# Substitutions in a nanobody against an EthD domain-containing protein

Target, an EthD domain-containing protein: MHDLYVLYNQPQDRESFDRHYTSKHIPLVRQLPLLQDFTWGKVAADAPDAHYLVARLTYASKADADNSLASVAGRASVQDLENFAQAGATVLNVPRERQE

Starting nanobody, numbered sequentially rather than by an antibody scheme: EVQLVESGGGLVQPGGSLRLSCAASGFSFTEIFSIGWVRRAPGKGEELVAYIHPLFGLTDYADSVKGRFTISADISKNTAYLQMNSLRVEDTAVYYCAKVKFGDIGSATHWGQGTLVTVSS

Predicted starting complex, target first:
Amino acid sequence: MHDLYVLYNQPQDRESFDRHYTSKHIPLVRQLPLLQDFTWGKVAADAPDAHYLVARLTYASKADADNSLASVAGRASVQDLENFAQAGATVLNVPRERQE
Amino acid sequence: EVQLVESGGGLVQPGGSLRLSCAASGFSFTEIFSIGWVRRAPGKGEELVAYIHPLFGLTDYADSVKGRFTISADISKNTAYLQMNSLRVEDTAVYYCAKVKFGDIGSATHWGQGTLVTVSS
């Protein structure tokens, strides 16, 4: 399993971020091929440098994540970031470990 | 202040290679923009030859350079690179690094000074 995390920085306009994320961005992400799971949440921390929202996209492998992002739907999702995530983000690629 | 500084241009024979660098300052590759390499040859308009979205590593190339040029980015160094292989005389141009929206040369907001690439025997 491979997780792609997107850690969004604090936006200048939280209401605008939330509206676009919910109404425009999430529907684009749901069209991604090979995506196994998609969850997101606002960070509970109240620090000035804390991230605002964290998204987790789960794939079977790194290769699947790469192929998903390179697809038409993937490129559209990445391009849409310019519409609401102007404050920037951090992207983490995490090969998930399991405890058995 | 946003700055883009190109380096690595020069004179090379056909079939040769060059690596261009674009060091960025005043903004971070963690921001949501793409970095593009644009070239201007004498008597010709601008051509976006390659771009990369550094956060996701998504790239695209003009048909004229596919298979010969490779764009890359190093987020930790805030630097983009263009590896140019199998150079041809028609690749002779001034190469500019530009901050662009993904896939749109018309969106360029900041340009470097340019670096000259001359391919001749």

All structures and binding outcomes here are computational predictions, and none was measured in an assay.

## 1. L to V at position 58

Following L to V at position 58 in CDR2, the predicted complex was less stable. Valine still lay against the target's L69, R75 and V78, but the backbone hydrogen bonds from binder T30 to target A89 and from binder T59 to target R75 disappeared. The shorter side chain may have shifted how the binder sat.

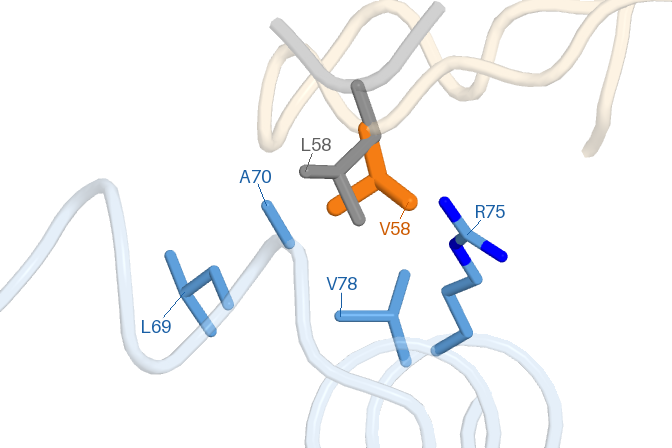
L to V at position 58, with the old side chain gray, the new one orange, and target L69, A70, R75 and V78 blue. Dashes in these pictures mark polar contacts in a single prediction; some don't hold up in repeat predictions, and the text doesn't count them.

## 2. Positions 55 and 56

With L to T at position 55 and F to A at position 56, the binder was predicted to bind far less tightly. Binder L55 had rested against target A89, while F56 had covered the hydrophobic target residues V6, L69, V78, L81 and V91. The variant could not be placed reliably, plausibly because so much nonpolar surface was gone.

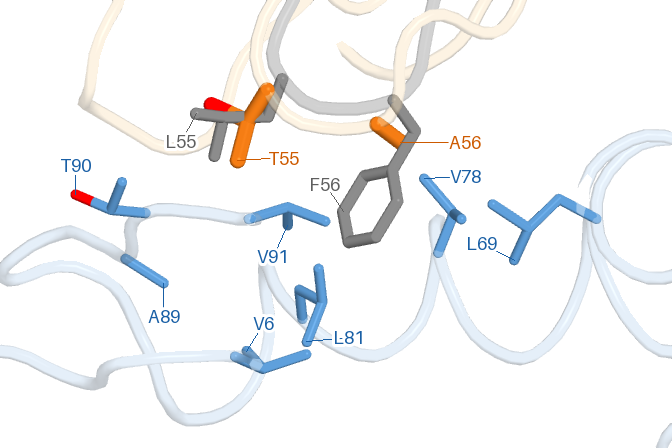
L to T at position 55 and F to A at position 56, near target V6, L69, V78, L81 and A89.

## 3. E to T at position 31

The predicted verdict on E to T at position 31 was improved binding, and this variant became the parent sequence. In CDR1, glutamate had grazed target G88, and threonine grazed both Q86 and G88. Such faint contacts did not explain the gain.

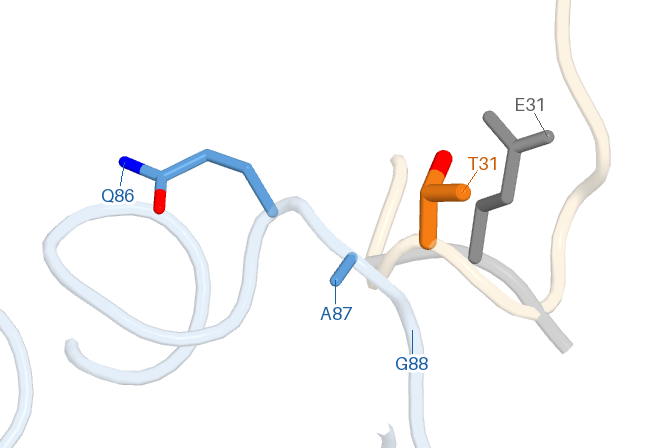
E to T at position 31, beside target Q86, A87 and G88.

## 4. I to L at position 32

Changing I to L at position 32 weakened predicted affinity, so isoleucine stayed. It had fitted against target L81, E82 and A85, which leucine only skimmed, and binder T30 lost its backbone bond to target A89. Since the two side chains are isomers, shape probably made the difference.

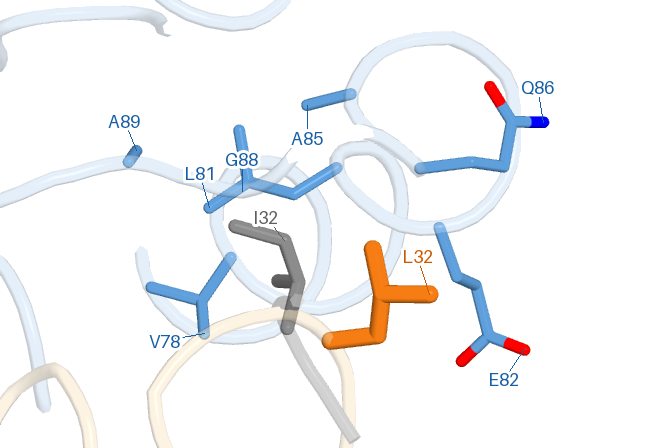
I to L at position 32, near target L81, E82, A85 and A89.

## 5. Positions 30, 34, 55 and 56

Following T to I at position 30, S to I at 34, L to F at 55 and F to L at 56, the modelled complex was far less stable. No dependable binding arrangement emerged. In the parent sequence, T30 and L55 had met target A89, S34 had lacked a steady contact, and F56 had spanned the hydrophobic patch, including target L4. Moving the ring one position along may have spoiled that fit, though no substitution was isolated.

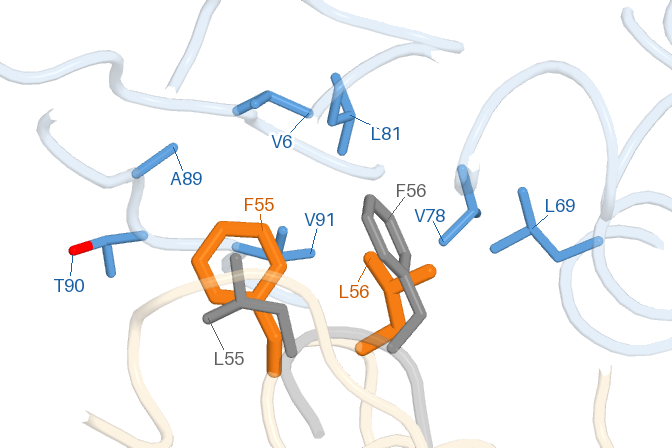
L to F at position 55 and F to L at position 56, near target V6, L69, L81, A89 and V91.

## 6. T to L at position 31

With T to L at position 31, the binder was expected to bind about as tightly, and threonine was retained. Leucine gave up the light touch on target Q86 and G88. Elsewhere, binder L55 reached target V91 and binder K99 formed a salt bridge with target E82, without net benefit.

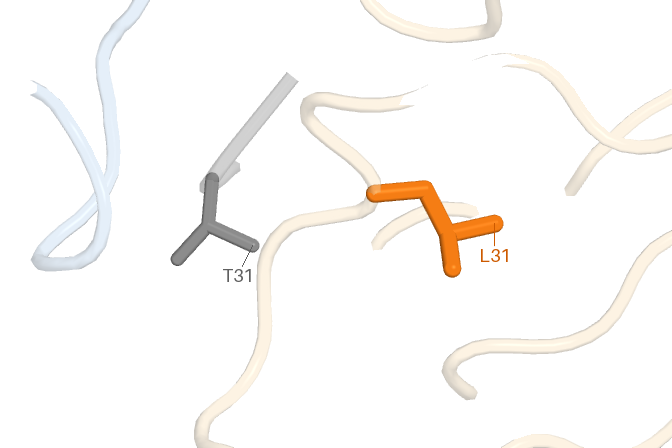
T to L at position 31, with the old binder laid onto the new pose and no target residue close enough to draw.

## 7. Positions 55 and 56

For L to K at position 55 with F to G at position 56, the computed verdict was much worse binding. The variant had no trustworthy placement on the target. Glycine left nothing to cover the hydrophobic patch, and lysine brought charge where leucine had met target A89, so either could have contributed.

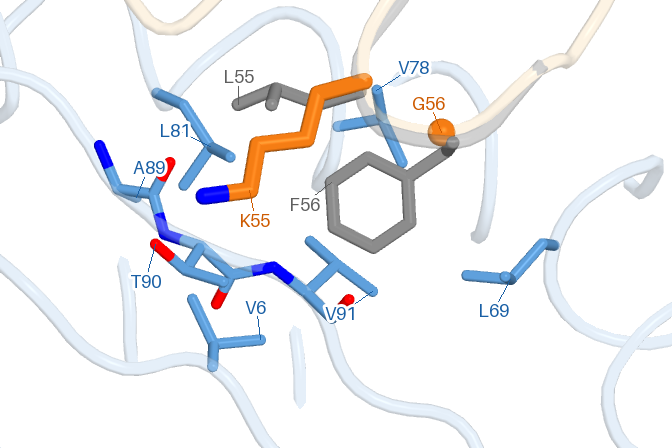
L to K at position 55 and F to G at position 56, laid onto the earlier pose near target V6, L69, L81 and A89.

## 8. I to P at position 32

The substitution I to P at position 32 improved predicted affinity and was carried forward. Proline nestled against target L81, E82 and A85, just as isoleucine had. Its ring restricts the backbone, so it may have steadied CDR1 while preserving the fit that leucine had loosened.

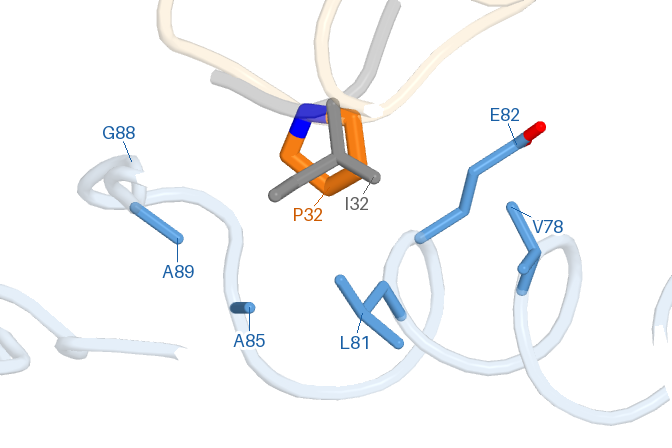
I to P at position 32, beside target L81, E82 and A85.

## 9. K to R at position 101

Following K to R at position 101 in CDR3, the predicted complex was about equally stable, and the parent sequence stood. Lysine had leaned on target Q79, whereas arginine lay against target E82 and formed a salt bridge with it. One interaction may simply have paid for the other.

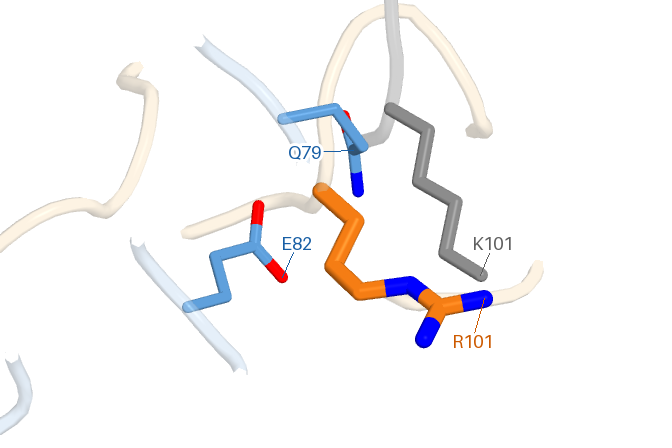
K to R at position 101, with target Q79 and E82.

## 10. Positions 30 and 102

With T to A at position 30 and F to I at position 102, the modelled binder appeared to bind more tightly, and both substitutions were kept. Alanine preserved the bond to target A89, which ran between backbones and needed no threonine hydroxyl. Isoleucine matched phenylalanine's contacts with target R75, V78 and Q79 and added a backbone hydrogen bond to Q79. Binder L58 also gained contact with target A70 and R75. A closer fit along this helical surface may have helped, but neither substitution was tested alone.

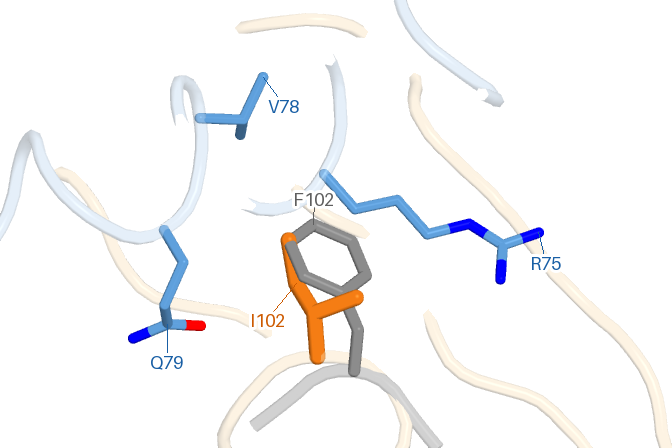
F to I at position 102, against target R75, V78 and Q79.

## 11. G to S at position 57

Predicted binding held steady after G to S at position 57, and glycine stayed. Neither residue made lasting contact with the target, which probably explained the tolerance.

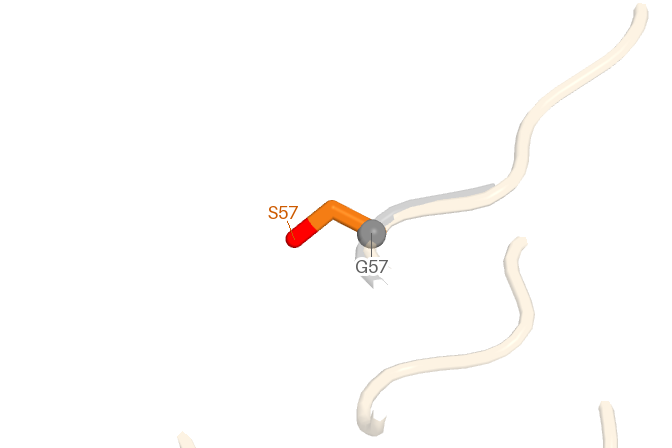
G to S at position 57, with no target residue near enough to show.

## 12. Positions 31, 32, 101 and 102

Combining T to E at position 31, P to I at 32, K to R at 101 and I to L at 102 greatly weakened predicted affinity. In CDR1, E31 brushed only target G88, and I32 lacked proline's contacts with target L81 and A85. In CDR3, R101 kept the salt bridge to target E82 but left Q79, while L102 held only target R75. Undoing two earlier gains probably contributed, alongside the thinner CDR3 contact.

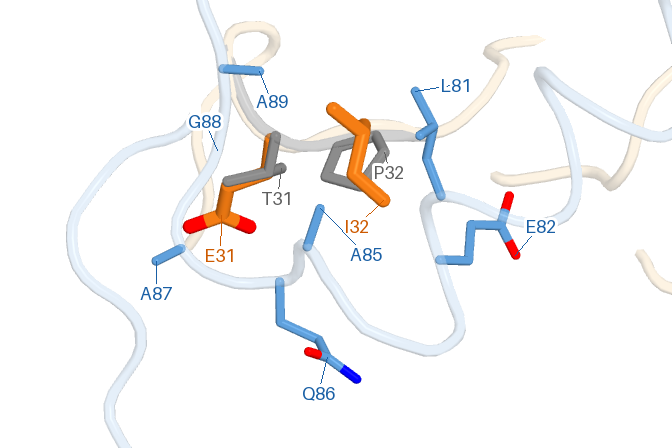
T to E at position 31 and P to I at position 32, near target L81, E82, A85 and G88.

## 13. Positions 30, 51, 55 and 102

Following A to S at position 30, Y to L at 51, L to H at 55 and I to D at 102, the computed complex was far less stable. Binder S30 kept the backbone bond to target A89, L51 lost a faint contact with target R75, and H55 gained a hydrogen bond to target A89 and contact with V91.

Binder D102 made backbone hydrogen bonds to target Q79 and E82, but it gave up isoleucine's packing and put a negative charge near E82. The salt bridge from binder D60 to target R75 vanished too. Charge repulsion was a plausible cause, though not an isolated one.

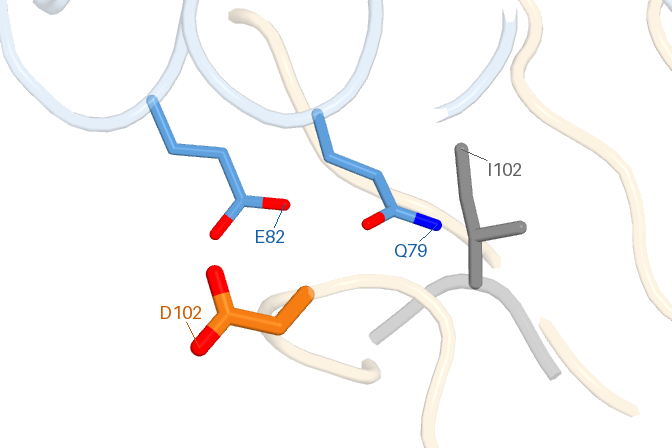
I to D at position 102 near target Q79 and E82, with the old binder laid onto the new pose.

## 14. Positions 33, 51, 101 and 102

With F to A at position 33, Y to H at 51, K to R at 101 and I to G at 102, the binder was predicted to bind more tightly and became the parent sequence. Positions 33 and 51 still only brushed target E82 and R75, respectively. Arginine kept lysine's contact with target Q79 and salt bridge to E82, and also pressed against E82.

Glycine surrendered nearly all of isoleucine's contacts, but target R75 gained a backbone hydrogen bond from binder T59 and contact with binder D60. Less bulk may have let CDR2 settle closer. Arginine alone had been neutral in an earlier parent sequence, so the credit went to the combination.

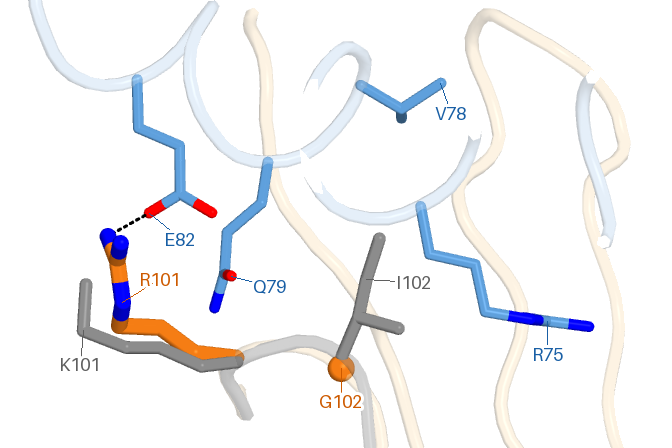
K to R at position 101 and I to G at position 102, with target R75, V78, Q79 and E82.

## 15. Positions 55 and 102

The verdict on L to S at position 55 with G to L at position 102 was far worse predicted binding. Leucine made firmer contact with target Q79, but serine only skimmed target A89 and V91. Binder F56, L58 and D60 lost their packing against target L4, A70 and R75, respectively. Either the small polar residue or the restored bulk could have unseated CDR2.

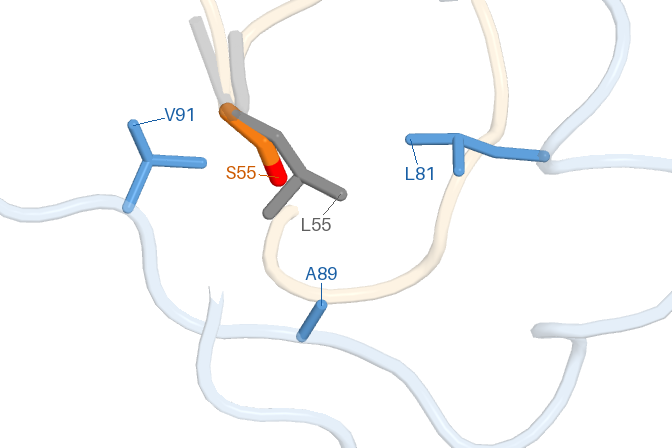
L to S at position 55, near target L81, A89 and V91.

## 16. Positions 30, 31, 58 and 59

Together, A to Y at position 30, T to Y at 31, L to W at 58 and T to E at 59 sharply weakened predicted affinity. Binder Y30 kept the backbone bond, and Y31 reached target Q86 and hydrogen-bonded to E82. However, W58 lost leucine's contacts with target L69, A70 and V78, E59 lost the bond to target R75, and F56 withdrew from target L4 and V6. Tryptophan may have been too large for this spot.

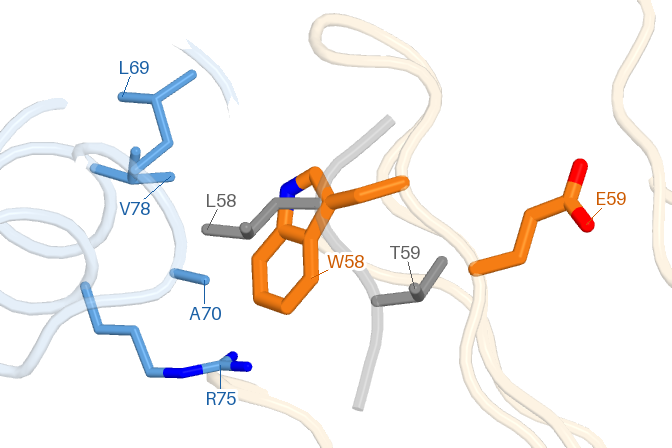
L to W at position 58 and T to E at position 59, near target L69, A70, R75 and V78.

## 17. Positions 31, 33, 51 and 57

Following T to E at position 31, A to G at 33, H to Y at 51 and G to S at 57, the predicted complex was about as stable, and the parent sequence was retained. Binder E31 loosened the contact with target G88, while Y51 gained a hydrogen bond to target R75, perhaps in compensation. Contacts at positions 33 and 57 were unchanged.

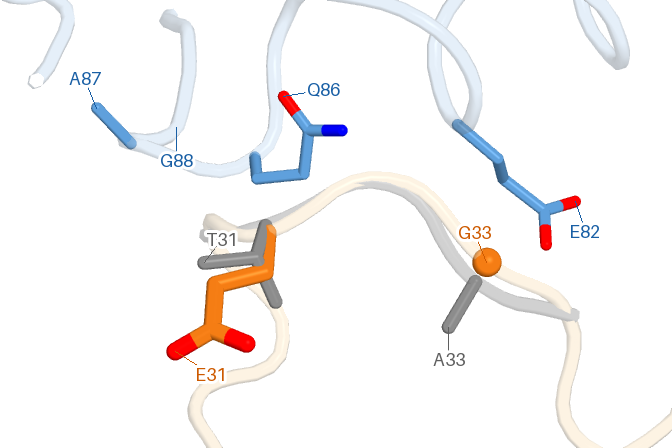
T to E at position 31 and A to G at position 33, near target E82, Q86, A87 and G88.

## What the predictions favored

The best design was variant 14, predicted to bind far better than the starting nanobody. It carried A30, T31, P32, A33, H51, R101 and G102.

Its sequence: EVQLVESGGGLVQPGGSLRLSCAASGFSFATPASIGWVRRAPGKGEELVAHIHPLFGLTDYADSVKGRFTISADISKNTAYLQMNSLRVEDTAVYYCAKVRGGDIGSATHWGQGTLVTVSS

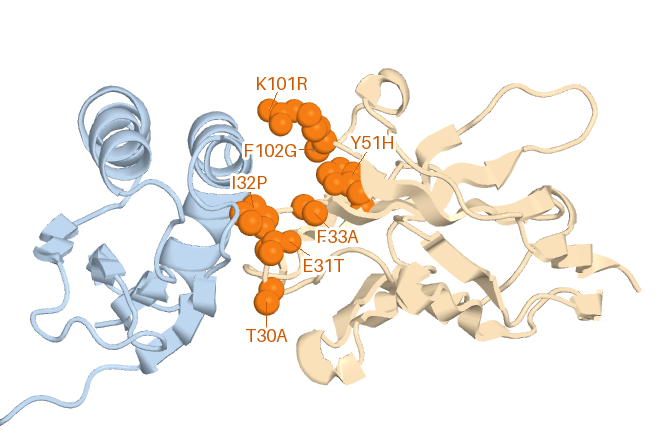
The final complex, with the target pale blue, the binder pale orange and side chains that differ from the start as orange spheres.

The predictions favored a hydrophobic CDR2. The binder's aromatic F56 covered target L4, V6, L69, V78, L81 and V91, flanked by leucines at 55 and 58, with H53 against target V78. Every variant altering 55 or 56 fared far worse, although neither was changed alone. At 58, leucine beat both valine and a combination containing tryptophan.

In CDR1, they favored a backbone bond from position 30 to target A89, which survived several side chains, along with threonine or leucine at 31 and proline at 32 against target L81, E82 and A85. On the target's helical face, they favored binder T59 and D60 beside R75, and lysine or arginine at binder position 101 near E82. Isoleucine and glycine at 102 each appeared in improved combinations.

The changes to avoid, by these predictions, were losing the ring at 56, making 55 polar, resizing 58, putting leucine at 32, and placing leucine or an acid at 102, with the caution that most of these were seen only alongside other substitutions.